Client: The site I want to bind is mostly loops, edged by a helical stretch, with small hydrophobic patches scattered among acidic and basic side chains. How does a binder cover the greasy parts while accommodating the charges?

Consultant: That takes matching side chains position by position. The structures and binding changes I describe all come from a prediction model, with no laboratory measurement behind them.

Client: The target is an acetyltransferase from Rheinheimera, possibly just one domain of it: MKNVVLLGAGGHAKVVLDALQLSGYRVNGVISPDLVAMKATHWRGLPVLGADDALNLLSQETDLLANGLGMLPAQTRRRQLFLDVKMAGFQFVQVLHPAAVISDSAKLGEGVQVFAGAVIQADAEVADNVIINTRAVVEHDTYVGAHSHLAPGAVVCGQVAIGCDVFVGAGATVIQGIRVGDGAVIGAGTAVVRDLRAHIWCRGSTGVCVDKSDTGQIGEQ

The starting design is a 65-residue minibinder: MNLNLPDGVTREDLLEAVLEAVEEFKAAGEMYFPNMLRDKLLEKYPEVSEDDARKFVFAWEYKNQ

A model of the two together, with the target as the first chain:
Amino acid sequence: MKNVVLLGAGGHAKVVLDALQLSGYRVNGVISPDLVAMKATHWRGLPVLGADDALNLLSQETDLLANGLGMLPAQTRRRQLFLDVKMAGFQFVQVLHPAAVISDSAKLGEGVQVFAGAVIQADAEVADNVIINTRAVVEHDTYVGAHSHLAPGAVVCGQVAIGCDVFVGAGATVIQGIRVGDGAVIGAGTAVVRDLRAHIWCRGSTGVCVDKSDTGQIGEQ
Amino acid sequence: MNLNLPDGVTREDLLEAVLEAVEEFKAAGEMYFPNMLRDKLLEKYPEVSEDDARKFVFAWEYKNQ
């Protein structure tokens, strides 16, 4: 039986820990520079193993990692942590909440996290390090690119393609057949009814979209 | 990246297939995603496992980010 070590101790890490424990994993500790700086020896019953250099004390053969960093719009820390840890030779556990419904034909990448009430339908494909948050839906034949986050209650309809590093906000809907380019940010409650180019920000019920690379200007989508 | 490629299929063959697919999508003015590139690779080399094709395309995309 492989041990799981949790990376990070923030709000998302609490959700990850809960899902791991409900799934019967043994979580042996947490790595957190912040907890070390606070001189904490334990966090939620887990020993604090150290800051980032504590990876050097782990075994790639016996220790799996869980990514406790969330992903908010325009944040890259979760992706960078994943890539750095993979470069060091470790593997990330899939975190699959027992209350999630996942089709047998779905394909899930390394370190994918699927939380309570989420649904992943037939032939969907979810790439590495993706978060499918509480009650989010990935419909049939949909692709979700690496490091992306479907926030709670987001619904991605069938035959959609979501790029990498995309944030789909809480309660947003992406209708069938839509393609969303890398790095796009879809605001909470937004209904996406047309393809979105890379790095675009769509916000609010008005559907106003701005190019993420544009400064001081609102782009029409 | 550890691939279990069939006899007669090289990493260079896979790279060429991915690059051809990218040029096809660009010529058509279409967005492309890793799953689409994997499917093109498997069309050309159906003897390659789906898992190995996926691993190759993902590693290629990482290098090109």

Where do they meet?

Consultant: The binder's loop residue F33 nestles among the target's Y143, A161, I162, G163, R179 and V180, while nearby M31 touches R179 and D195. From the binder's second helix, P34 and N35 lean on the target's Y143, M36 meets R179, and R38 forms a salt bridge with E125. From its third helix, E50 pairs with the target's K107, Y62 touches L83, and E61 lies near D182.

Client: The first step is E to L at position 61. What happens?

Consultant: The modelled interaction gets much weaker. Leucine removes a negative charge near the target's D182, which sounds helpful, yet the binder can no longer be placed reliably. Perhaps a greasy side chain suits that acidic neighbor poorly. The starting design stays the current lead.

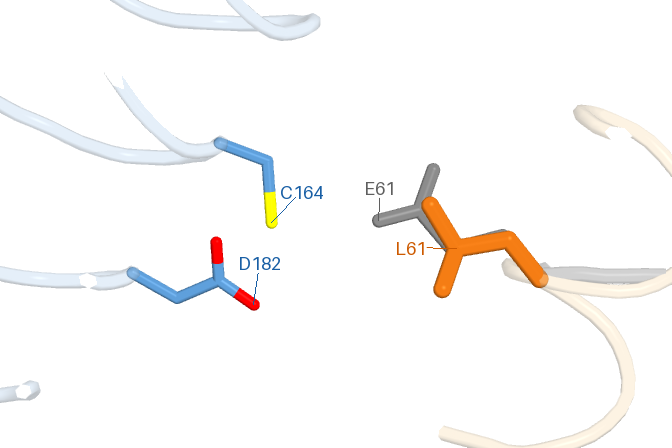
E to L at position 61, overlaid on the earlier pose near the target's C164 and D182, with the old side chain gray, the new one orange and target residues blue. These views use one predicted model apiece and draw its polar contacts as dashes; the text counts only contacts that most of the models share.

Client: What about M to Y at position 31, P to Y at 34, N to E at 35 and Y to F at 62?

Consultant: That variant is far less likely to bind, by the model, and is dropped. These mutations alter contacts with the target's R179, D195, Y143 and L83 all at once. With no dependable pose to inspect, I cannot single one out.

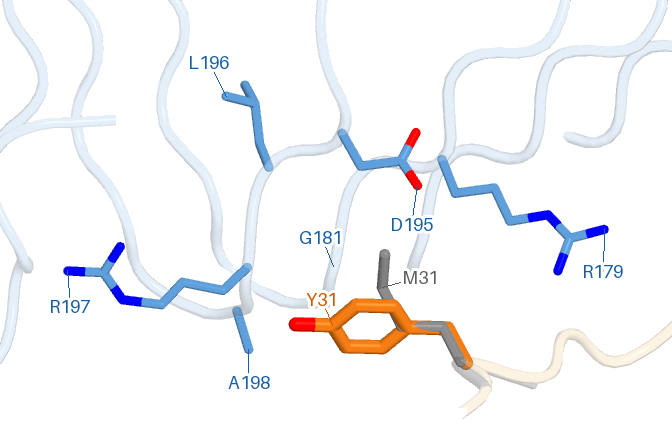
M to Y at position 31, overlaid on the earlier pose near the target's R179, D195 and L196.

Client: And K to L at position 55?

Consultant: The modelled interaction is essentially unchanged. Neither residue at this third-helix position keeps a contact with the target, so losing the charge seems to matter little here. The current lead stands.

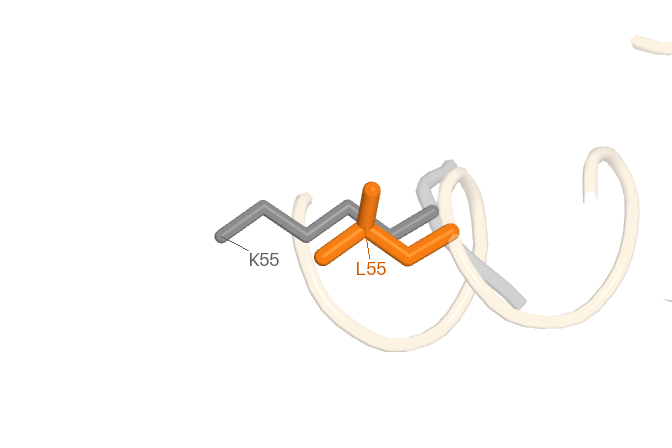
K to L at position 55, with no target residue near enough to draw.

Client: Next comes M to A at position 31 with F to R at 58.

Consultant: The pair is computed to be unfavorable and is set aside. Alanine lacks the reach that lets M31 touch the target's R179 and D195, while arginine adds a charge where F58 has no lasting contact. The resulting pose is uncertain, and either could be responsible.

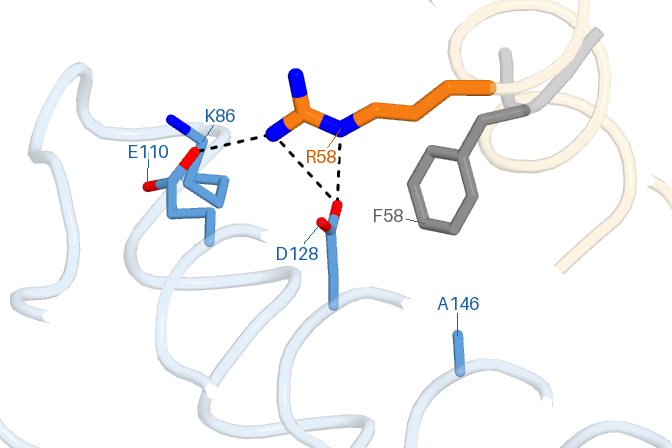
F to R at position 58, with the target's K86, E110, D128 and A146.

Client: Take M to R at position 31, F to I at 33, R to K at 38 and E to R at 61.

Consultant: The modelled interaction weakens sharply, so none is kept. Isoleucine removes the broadly engaged ring of F33, arginine at 31 could repel the target's R179, and lysine offers E125 fewer hydrogen bonds than R38 does. These are only possibilities, since the model finds no convincing arrangement.

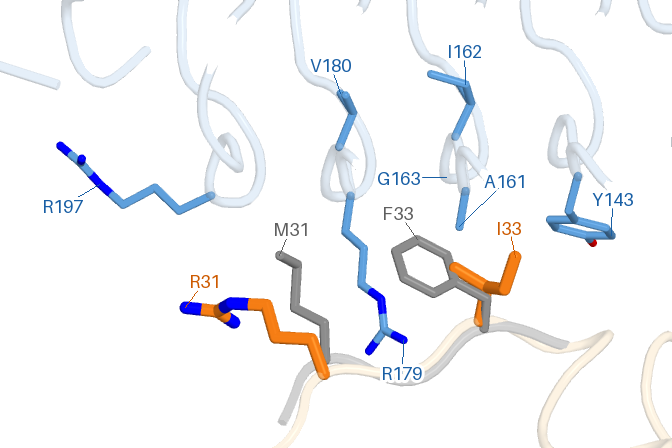
F to I at position 33 and M to R at 31, overlaid on the earlier pose near the target's Y143, A161, I162 and R179.

Client: How about M to Q at position 31, N to V at 35, M to W at 36 and R to H at 38?

Consultant: By the model, binding becomes much less likely, and the current lead holds. Histidine, shorter and usually neutral, is a poor substitute in the salt bridge to the target's E125. The other mutations alter the residues meeting Y143 and R179. The placement becomes too uncertain to divide the blame.

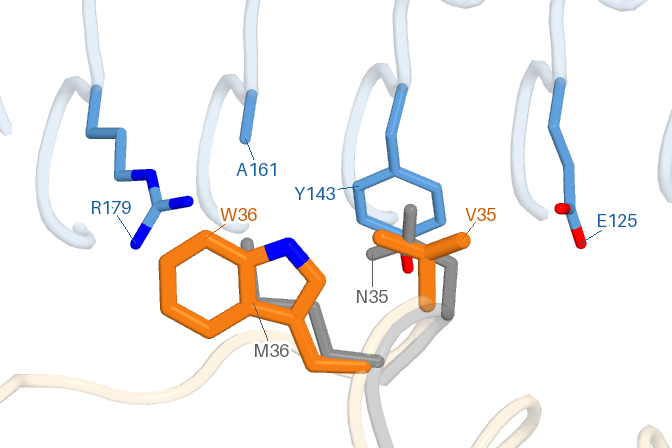
N to V at position 35 and M to W at 36, overlaid on the earlier pose near the target's E125, Y143 and R179.

Client: Suppose we have F to Y at position 33 and N to Q at 35.

Consultant: This is computed to be strongly unfavorable and goes no further. One mutation adds a hydroxyl to the ring lying by the target's A161 and I162; the other lengthens an amide beside Y143. Such modest changes leaving no trustworthy pose suggests a close fit at one position or both.

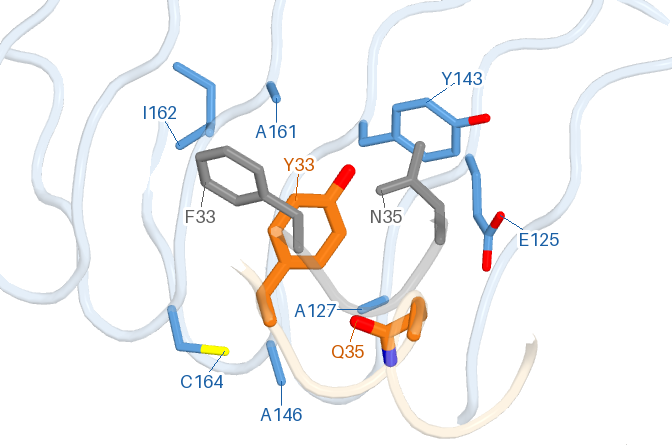
F to Y at position 33 and N to Q at 35, with the target's Y143, A161 and I162.

Client: What does F to M at position 58 do?

Consultant: The modelled interaction gets stronger, making this the current lead. F58 has no persistent partner, whereas methionine grazes the target's A146. A flexible chain may settle here more easily than a rigid ring, though so light a contact hardly explains the gain.

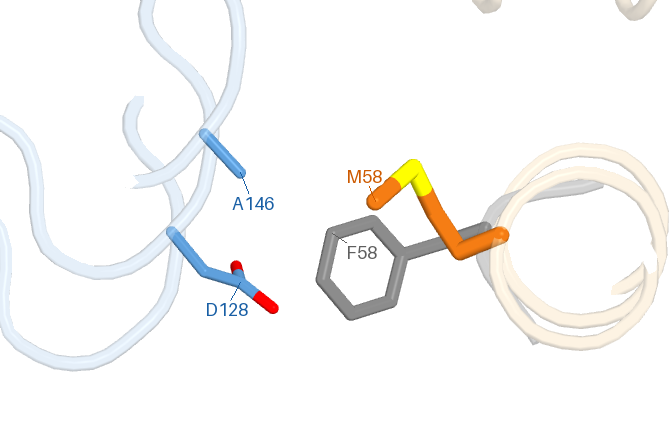
F to M at position 58, with the target's D128 and A146.

Client: Now N to H at position 2, A to Y at 59 and E to H at 61.

Consultant: This variant is more likely to bind, by the model, and becomes the current lead. E61 has no stable contact in the preceding design, but H61 hydrogen-bonds to the target's D182, plausibly because histidine can donate to a carboxylate. The binder's H2 and Y59 make no regular contacts, while M31 loses the target's D195 and Y62 loses L83. The hydrogen bond is an appealing explanation, but no variant isolates it.

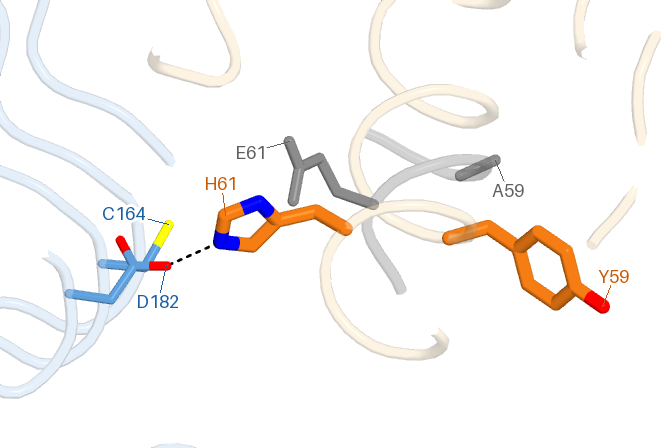
E to H at position 61 and A to Y at 59, with the target's C164 and D182.

Client: Consider E to A at position 23, P to H at 34 and K to L at 55.

Consultant: The modelled interaction weakens, and the trio is dropped. Position 34 trades the target's Y143 for C164, L55 brushes D128, and position 23, in the first helix, stays out of contact. The binder's M1, R54 and M58 also pick up the target's M87, D128 and F82, respectively. Extra contacts do not guarantee a better prediction.

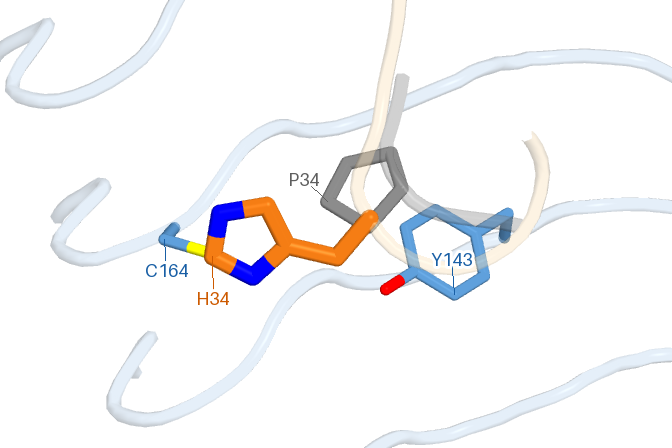
P to H at position 34, with the target's Y143 and C164.

Client: And R to N at position 38, E to W at 50 and H to K at 61?

Consultant: Together they are computed to be highly unfavorable, so the current lead stays. K61 touches the target's C164 and forms a salt bridge with D182. However, N38 loses the bridge to E125, and W50 merely rests against K107, which E50 pairs with by charge. Those losses may outweigh the new pairing.

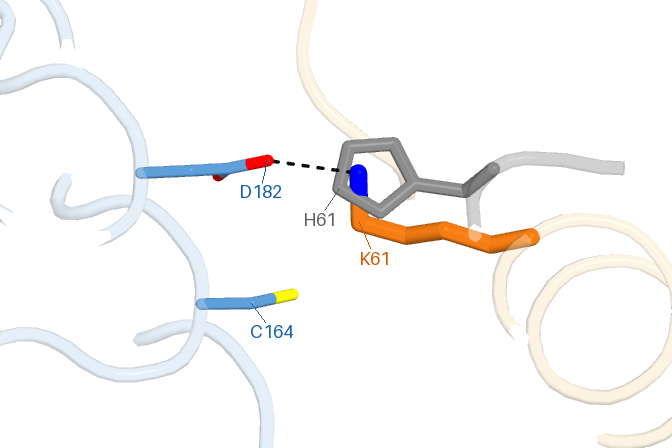
H to K at position 61, with the target's C164 and D182.

Client: What about P to H at position 34 alone?

Consultant: It is much less likely to bind, by the model, and is not kept. Proline touches the target's Y143 and may steady the start of the binder's second helix. With histidine in this background, the pose becomes unreliable.

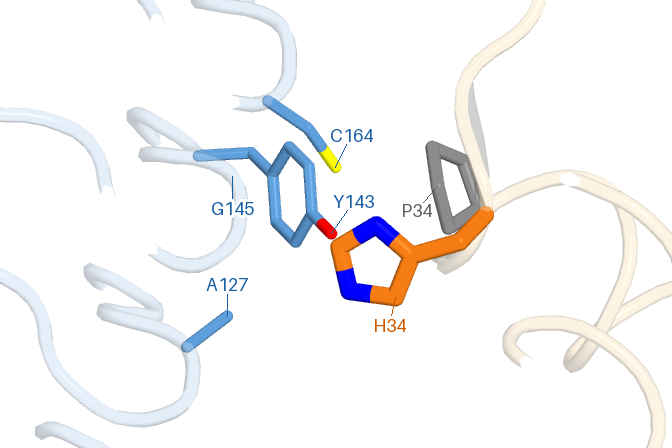
P to H at position 34, overlaid on the earlier pose near the target's Y143 and C164.

Client: Then P to H at position 34, K to L at 55, M to Q at 58 and Q to E at 65.

Consultant: The modelled interaction strengthens, and all four enter the current lead. Where M58 only skims the target's A146 and C164, Q58 hydrogen-bonds to D128 and H147, as an amide that both donates and accepts can. The terminal E65 replaces a faint touch on the target's D182 with a salt bridge to R79. L55 finds K86, and H34 moves from Y143 to C164.

Elsewhere, the binder's N35 gains a backbone hydrogen bond to Y143 and H61 gains C164. The costs are H61's hydrogen bond to D182, F33's contact with V180, and E50 nearing the like-charged E125. Since the mutations at 34 and 55 bring no gain in earlier steps, I suspect Q58, E65 or the combination.

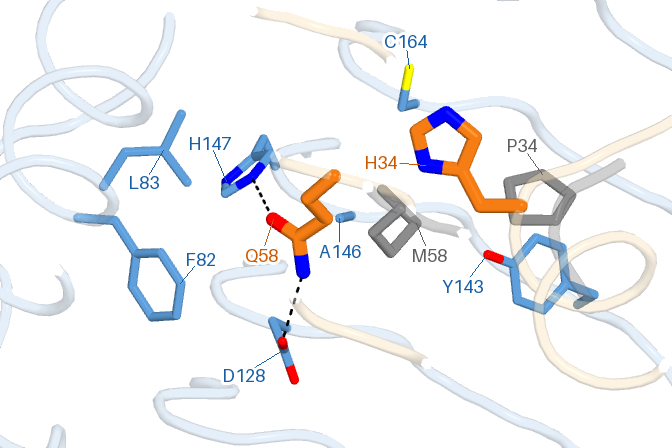
M to Q at position 58 and P to H at 34, with the target's D128, Y143, H147 and C164.

Client: How do H to W at position 34, N to V at 35 and E to K at 65 fare?

Consultant: Binding is far less likely, by the model, so they are discarded. Lysine puts a positive charge where E65 pairs with the target's R79, tryptophan adds bulk by C164, and valine may disturb the fit against Y143. Lacking a credible pose, I cannot separate these effects.

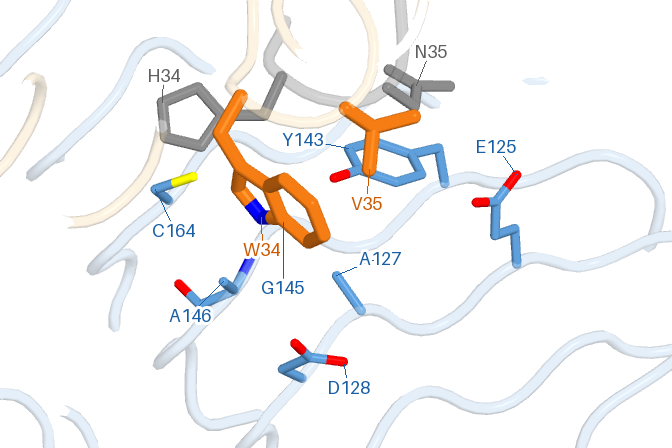
H to W at position 34 and N to V at 35, with the target's Y143, G145 and C164.

Client: What follows from Y to I at position 32 and Y to V at 62?

Consultant: The pair is computed to be favorable and gives a new current lead. Loop position 32 has no sustained target contact either way. Y62 by now touches the target's R79, L83, H147 and D165, hydrogen-bonding to D165, while V62 retains only R79. Meanwhile the binder's Q58 reaches L83 and H2 reaches M87. A smaller residue may let the helix settle closer, though position 32 could contribute indirectly.

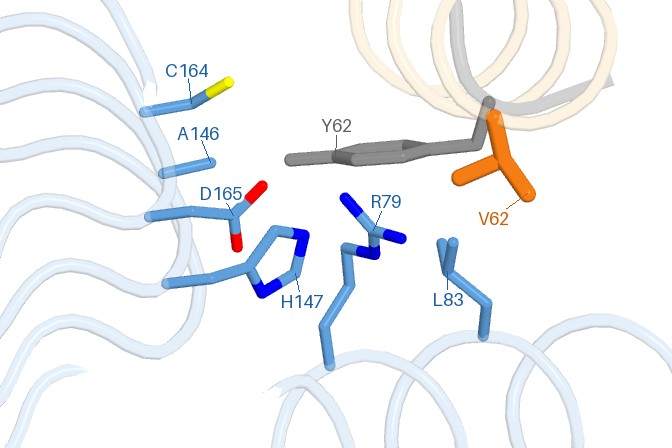
Y to V at position 62, with the target's R79, L83, H147 and D165.

Client: And H to L at position 61 with E to Q at 65?

Consultant: The modelled interaction gets far weaker, and neither is kept. L61 loses the target's C164 and D182. Neutral Q65 escapes the like charge of D165 but gives up the R79 salt bridge. The binder's H2 and L55 also lose M87 and K86, and N35 its backbone hydrogen bond, although R54 gains D128. This end of the binder appears to help seat the rest.

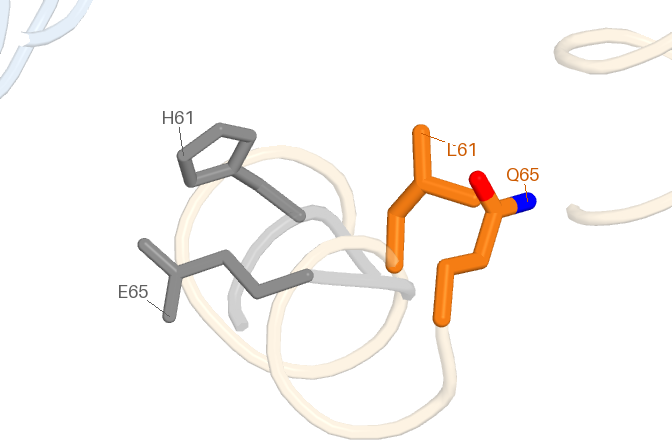
H to L at position 61 and E to Q at 65, with the old binder overlaid on the new pose and no target residue near enough to draw.

Client: Which design comes out best overall?

Consultant: The one that gains I32 and V62. It has a confidently predicted interface and is far more likely to bind than the start, by the model. Its sequence is: MHLNLPDGVTREDLLEAVLEAVEEFKAAGEMIFHNMLRDKLLEKYPEVSEDDARLFVQYWHVKNE

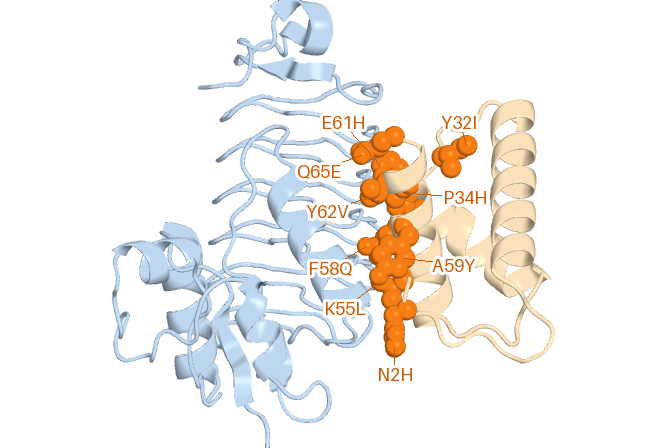
The final complex, with the target pale blue, the binder pale orange and side chains that differ from the start as orange spheres.

Client: So what does this target want from a binder?

Consultant: The predictions favor phenylalanine at 33 against the target's Y143, A161, I162, G163 and R179, flanked by M31 on R179 and N35 on Y143. They favor complementary charges, with the binder's R38 at E125, R54 at D128 and E65 at R79. Along the third helix, they favor an amide at 58 for the target's D128 and H147, histidine at 61 by C164 and D182, and compact valine at 62. The binder's L55 covers K86, while Y59 covers L83 and M87 and hydrogen-bonds to M87's backbone.

They disfavor leucine at 61, and histidine at 34 without supporting mutations. Replacing M31, F33, N35 or R38, or removing the negative charge at 65, also looks best avoided, though that evidence comes from combined mutations.